Interviewer: A phenylalanine sits among aliphatic side chains on the sheet of our target, an AsnC/Lrp transcription regulator ligand binding domain-containing protein from Nitrososphaerota. Its sequence is: MSKAFVAIHCETGKESQVIRKLTEIKGIKNVTGVLGLYDVIVEVESSDSMTLEQAVTGYIRKVPHVLSTMTLIVV

The 86-residue minibinder starts as: MSLEEAAEELARRIREVLPNVEIERISVERDLNGNTLTLVVMKEGEPILIARFRMRDGRVEIEIAANVSEEEVERLLEAKREIEAQ

Here is the predicted structure of the unmutated complex.
């Protein structure tokens, strides 16, 4: 089982909507609003049913108003 | 040691290991597992390291995710272990 932090950049003013959608995705935890270049940070854990790549490309990047993401793998 | 003290110490160690970074202490959050603290380390506007701190069994537990050199990772993991041992 591996874990990552994903930094998410959202359309200005849409952060709350993005956060609500992110909380619906299985395997995503600890959604945190931040200030700076990125707007939201989430923790993602892999499982037998979903890899980290599937979570990012299949779900997180599909959330409306997400502009870009950056993934950092827990070492 | 408190989460805030651990974060201050790790931030100090990060500045020794990683040149030209800005460090933001993002939040103290309460959840079902207690308070957490997050550091985000930025270089030229990009996050290159995120550290999350939690209390587990009366000790600080630190998770580090980083996109830095192998040598820098090893130095940061050593700092993590030293802090967790306190």
């Amino acid at each position: 089982m591996s874990k990552a932090f994903v930094a998410i950049h959202c359309e200005t003013g849409k952060e709350s909507q993005v956060i609500r959608k992110l909380t619906e995705i299985k395997g995503i935890k600890n959604v945190t609003g931040v200030l700076g270049l990125y707007d939201v940070i989430v923790e993602v854990e892999s499982s037998d049913s979903m890899t980290l790549e599937q979570a990012v490309t299949g779900y997180i990047r599909k959330v409306p108003h997400v502009l870009s993401t950056m993934t950092l793998i827990v070492v | 040691m408190s989460l805030e003290e651990a974060a201050e110490e790790l931030a100090r160690r990060i500045r020794e290991v990683l040149p030209n970074v800005e460090i933001e202490r993002i939040s103290v959050e309460r959840d079902l597992n207690g308070n957490t603290l997050t550091l985000v380390v930025m270089k030229e506007g990009e996050p290159i390291l995120i550290a999350r701190f939690r209390m587990r069994d009366g000790r600080v537990e630190i998770e580090i995710a980083a996109n830095v050199s192998e040598e820098e990772v090893e130095r940061l993991l050593e700092a993590k272990r030293e802090i967790e041992a306190q």

What kind of evidence do we have?

Designer: Every structure and outcome is computed, and none has experimental support. Each mutant is compared with the parent sequence, meaning the best design so far.

Interviewer: What does Ile50→Ser do to the binder?

Designer: It is expected to reduce affinity. Ile50, on the third strand, rests against target Phe5, Ile41 and Leu72. Small, polar serine probably cannot cover that greasy patch, and the mutant has no reliable docking position.

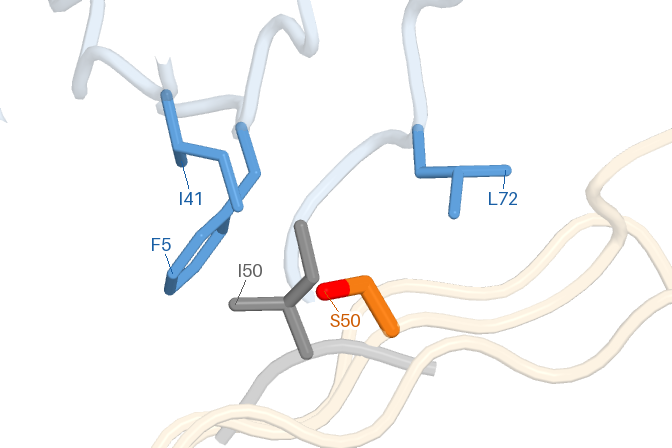
Ile50→Ser near target Phe5, Ile41 and Leu72, with the old side chain gray, the new one orange and target residues blue. Dashes in these pictures mark polar contacts in a single prediction; a bond that most other predictions lack is treated as absent in the text.

Interviewer: And Pro47→Leu, on the same strand?

Designer: Predicted binding is improved. Leucine keeps proline's contacts with target Tyr38 and Met70 and also reaches Leu72, plausibly covering more nonpolar surface. Binder Arg52 gains a hydrogen bond to the target's Asn30 backbone. This becomes the parent sequence.

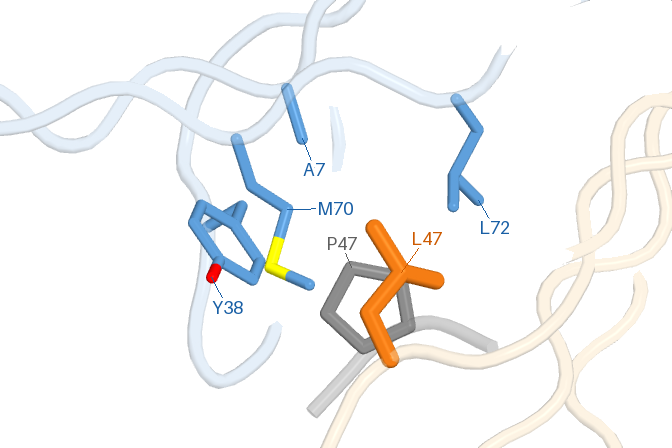
Pro47→Leu with target Tyr38, Met70 and Leu72.

Interviewer: How about Arg52→Tyr with Ala66→Trp?

Designer: The pair is predicted to be very harmful. In the parent, Arg52 lies against target Phe5, hydrogen-bonds to Asn30 and Thr32, and forms a salt bridge with Glu43, while Ala66 grazes the target's end. The mutant has no convincing placement, and either ring could be responsible.

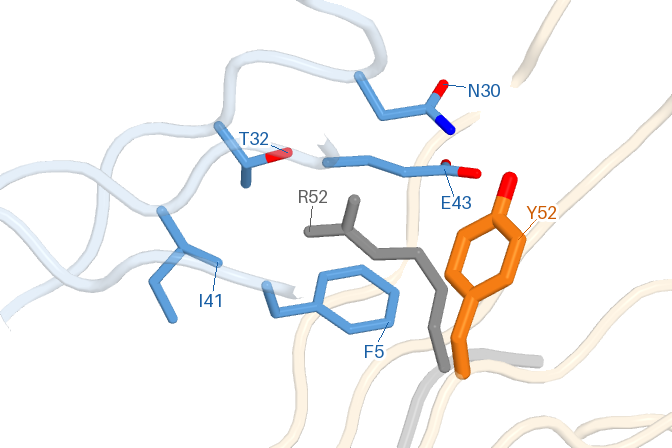
Arg52→Tyr with target Phe5, Asn30, Thr32 and Glu43.

Interviewer: Leu49→Met together with Ala65→Lys?

Designer: Predicted binding is sharply reduced, and the docking becomes uncertain. Leu49 only brushes target Leu72, but Ala65 nestles against Phe5 and Leu72 through Val74. I suspect a long, charged lysine fits badly there, though the swaps are not separated.

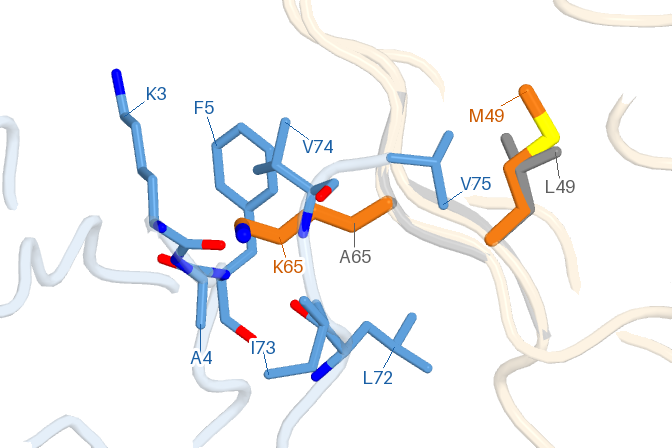
Ala65→Lys and Leu49→Met laid onto the parent's pose, near target Phe5, Leu72 and Val74.

Interviewer: What about Glu24→Lys with Ala66→Leu?

Designer: They are expected to reduce affinity. Both positions only skim the target before and after, but binder Ile64 and Val73 lose their packing against target Val75. That may be the cost, whichever swap causes it.

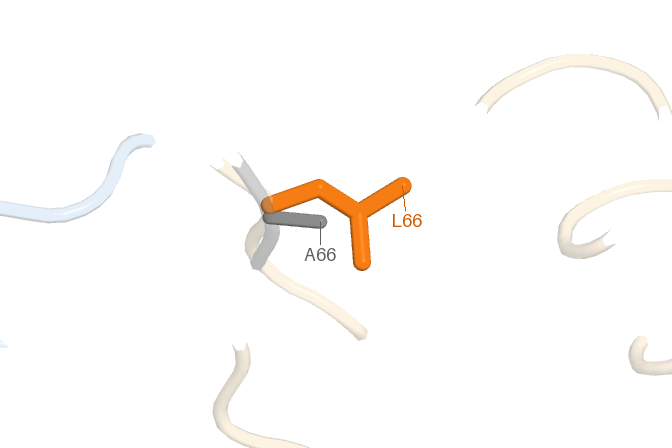
Ala66→Leu, with no target residue close enough to draw.

Interviewer: Ile64→Arg, on the fourth strand?

Designer: That is predicted to be very harmful. Ile64 packs against target Val75, and their backbones share a hydrogen bond. With arginine there is no dependable pose, perhaps because charge suits this nonpolar contact poorly.

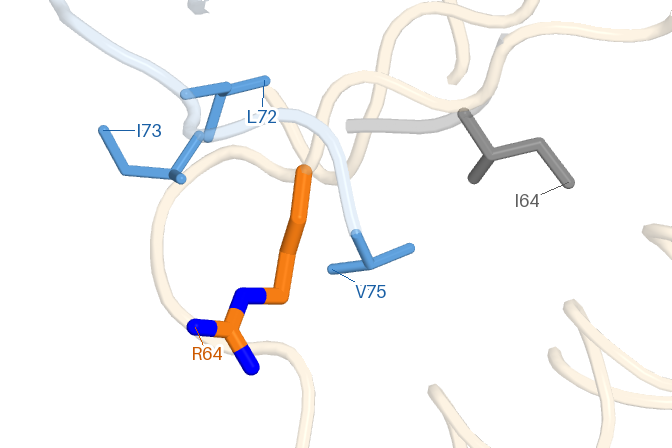
Ile64→Arg laid onto the parent's pose, near target Leu72, Ile73 and Val75.

Interviewer: Leu77→Trp, in the second helix?

Designer: Predicted binding is reduced. Both side chains touch target Val75, so the contacts do not explain the loss.

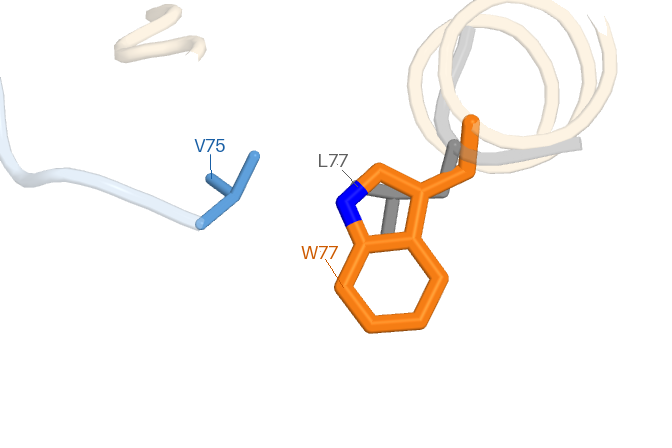
Leu77→Trp beside target Val75.

Interviewer: What happens with Met42→Thr and Arg52→Leu?

Designer: Together they are predicted to be harmful. Threonine loses methionine's contact with target Leu37. Leucine stays on target Phe5 but gives up arginine's hydrogen bonds and salt bridge. Either loss could matter.

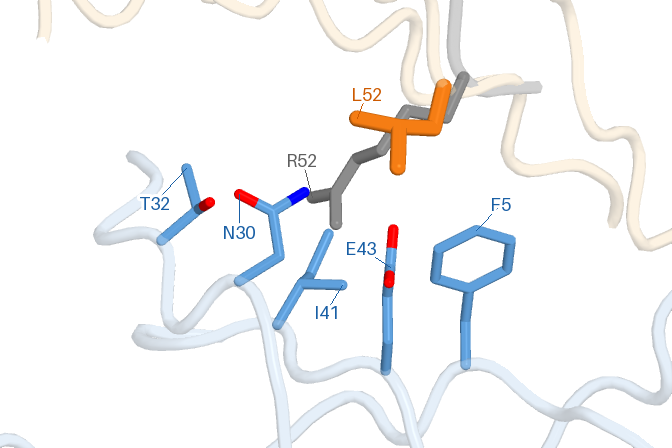
Arg52→Leu with target Phe5, Asn30, Thr32 and Glu43.

Interviewer: And Met42→Asp, on the second strand?

Designer: It is expected to enhance affinity greatly. Aspartate still touches target Leu37 and adds a hydrogen bond to its backbone, which suits a short carboxylate. Binder Arg25, Ser27 and Glu29 also gain contacts with target Gly36, Leu35 and Gly33, respectively. Some packing is lost, including binder Ile64 against target Val75, but securing this target loop seems to outweigh it. This is the new parent sequence.

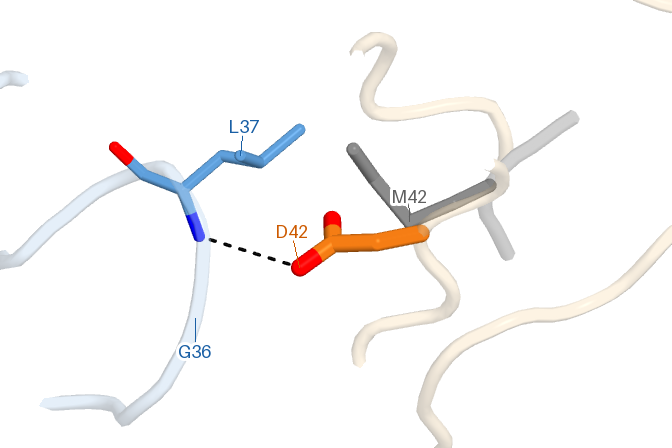
Met42→Asp with target Gly36 and Leu37.

Interviewer: Lys43→Arg, next door?

Designer: Predicted binding is unchanged. Lysine hardly reaches target Leu37 and arginine makes no lasting contact, so little seems at stake. The parent keeps lysine.

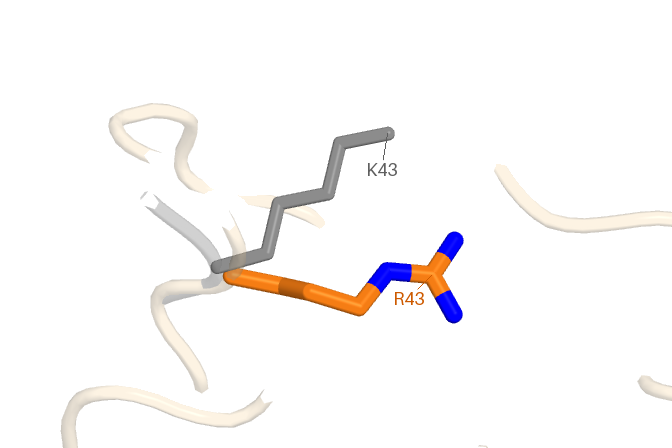
Lys43→Arg, with no target residue close enough to draw.

Interviewer: Arg52→Trp combined with Val73→Tyr?

Designer: Expect a large drop in affinity. The mutant finds no credible position. Tryptophan cannot reproduce arginine's salt bridge to target Glu43, and tyrosine may crowd target Val75, where valine packs. The blame cannot be divided.

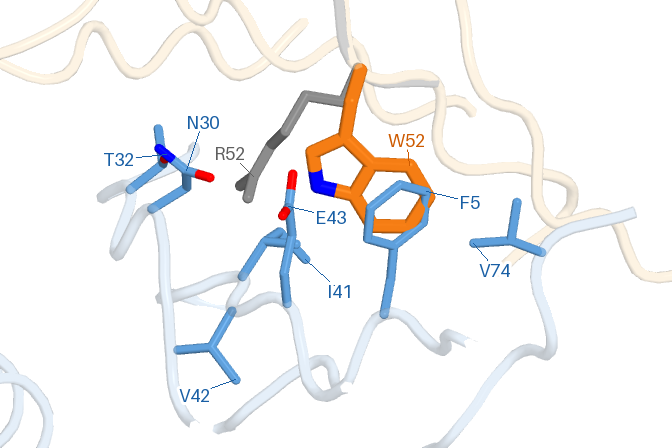
Arg52→Trp laid onto the parent's pose, near target Phe5, Asn30 and Glu43.

Interviewer: Arg25→Glu, on the first strand?

Designer: The swap is predicted to be harmful. Arginine lies against target Gly36, whereas glutamate makes no persistent contact.

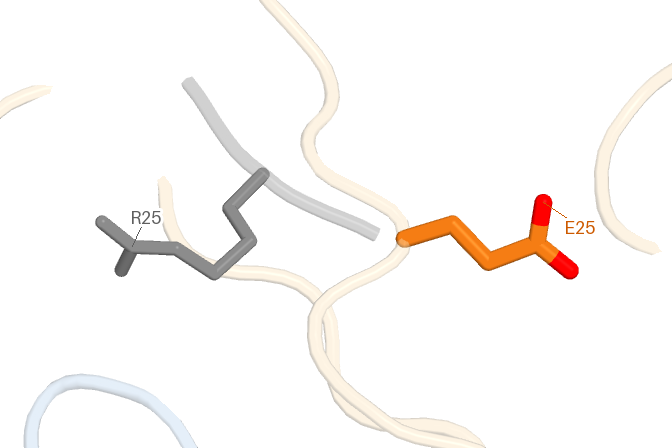
Arg25→Glu with the old binder laid onto the new pose and no target residue close enough to draw.

Interviewer: What of Leu49→Ala?

Designer: It is predicted to be harmless, though it is not adopted. Either residue just grazes target Leu72, suggesting this side chain contributes little.

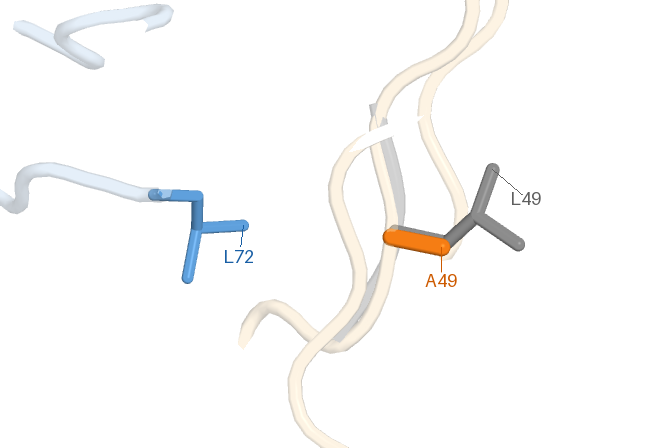
Leu49→Ala near target Leu72.

Interviewer: And Arg25→Met?

Designer: Predicted binding is greatly reduced. Methionine also misses target Gly36. Binder Ser27 and Glu29 lose contacts along that stretch, while Glu24 and Ile26 gain some, suggesting the strand shifts. Since methionine is neutral, charge reversal alone is unlikely to explain this position's sensitivity.

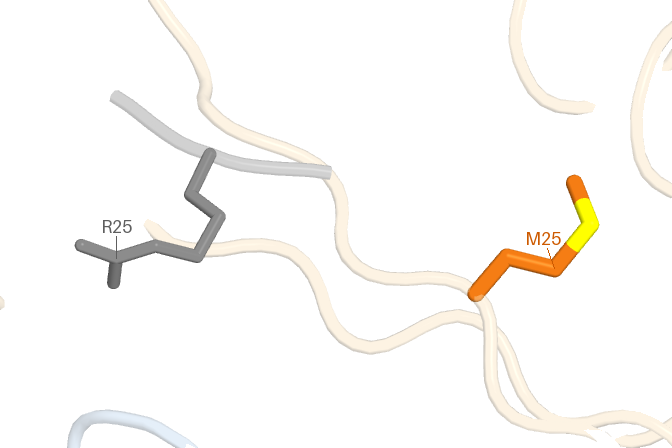
Arg25→Met with the old binder laid onto the new pose and no target residue close enough to draw.

Interviewer: How does Arg52→Leu fare with Ile64→Phe?

Designer: This pair is expected to enhance affinity. Phenylalanine keeps the backbone hydrogen bond to target Val75 and restores packing there. Leucine touches target Phe5 and Asn30 without arginine's polar bonds, and binder Thr36 gains a hydrogen bond to Asn30. Neither swap can take sole credit, but the salt bridge at position 52 appears dispensable. Both enter the parent sequence.

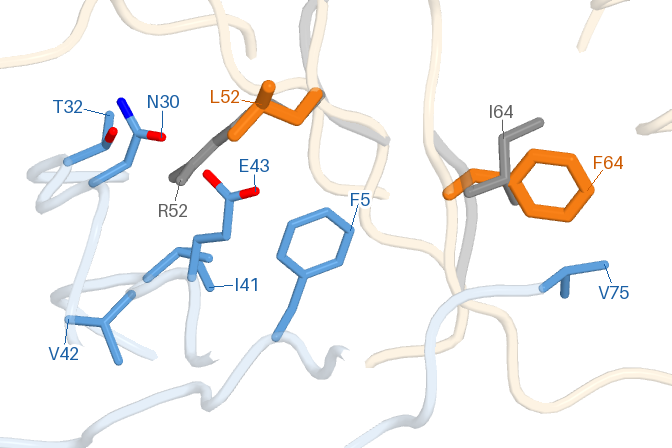
Arg52→Leu and Ile64→Phe with target Phe5, Asn30, Glu43 and Val75.

Interviewer: Asp31→Arg, in a binder loop?

Designer: Predicted binding is essentially unchanged. Arginine preserves the hydrogen bond to target Asn30 and adds packing from Asn30 to Thr32. Losses elsewhere, including binder Leu32 against target Ile19, may offset that. Aspartate stays.

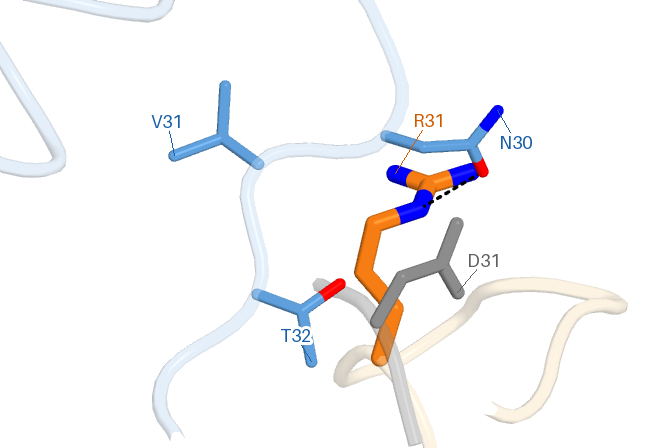
Asp31→Arg with target Asn30, Val31 and Thr32.

Interviewer: And Asp31→Val?

Designer: That is expected to reduce affinity. Valine's side chain cannot hydrogen-bond to target Asn30, and the Ile19 contact goes here too. Hydrogen bonding seems to matter more than charge at this position.

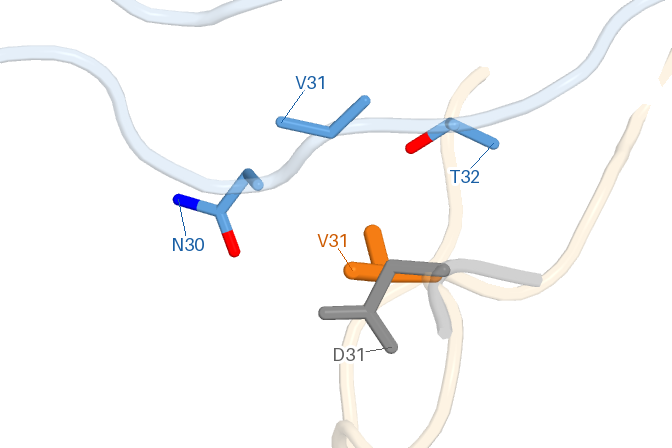
Asp31→Val with target Asn30, Val31 and Thr32.

Interviewer: Glu63→Asp with Asn67→His?

Designer: They are predicted to be very harmful. Aspartate retains the salt bridge to target Lys3, and position 67 still only brushes target Leu72. Farther away, binder Arg25, Ser27 and Glu29 lose contacts with target Gly33 through Gly36. That may explain the drop, though the responsible swap is unclear.

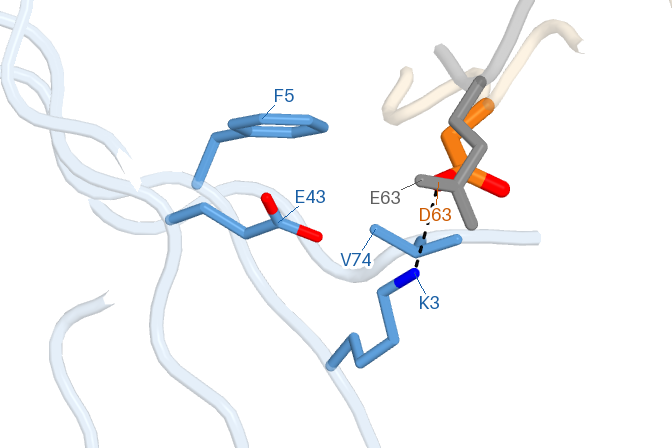
Glu63→Asp with target Lys3, Phe5, Glu43 and Val74.

Interviewer: Thr38→Asn, on the second strand?

Designer: It is predicted to be harmless. Asparagine keeps the hydrogen bond to target Thr32, apparently enough despite lost packing on target Ile41 and Met70. The parent keeps threonine.

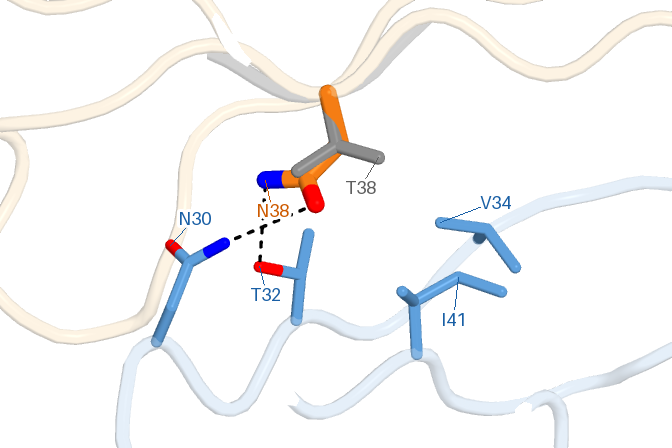
Thr38→Asn with target Asn30, Thr32, Val34 and Ile41.

Interviewer: Which design comes out best overall?

Designer: The one carrying Met42→Asp, Pro47→Leu, Arg52→Leu and Ile64→Phe. Its modelled interface is confident, and its predicted binding is much improved over the start. It reads: MSLEEAAEELARRIREVLPNVEIERISVERDLNGNTLTLVVDKEGELILIALFRMRDGRVEIEFAANVSEEEVERLLEAKREIEAQ

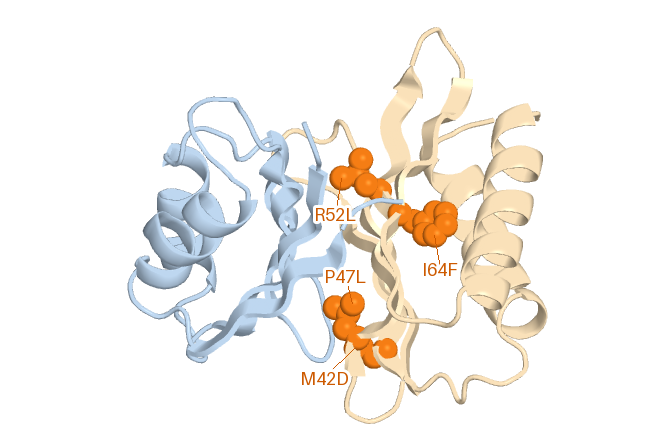
The final complex, with the target pale blue, the binder pale orange and side chains that differ from the start as orange spheres.

Interviewer: So what does this target want from a binder?

Designer: The predictions favor nonpolar cover for target Phe5, Ile41 and Leu72, supplied by binder Ile50, Leu52 and a small Ala65, with Leu47 against target Tyr38 and Met70. Target Val75 suits a hydrophobic residue at binder position 64, with a backbone hydrogen bond, alongside binder Val73 and Leu77.

Around that core, they favor binder Asp42 and Ser27 bonding to the backbone of the target's Leu35 to Leu37 loop, with Arg25 against target Gly36. Binder positions 31 and 38 suit hydrogen-bonding side chains facing target Asn30 and Thr32, and binder Glu63 pairs with target Lys3.

They argue against serine at binder position 50, arginine at 64, tryptophan at 77, and swaps that loosen the hold on the target loop. Lysine at 65 and large rings at 52 or 73 also look risky, though those appear only in paired swaps.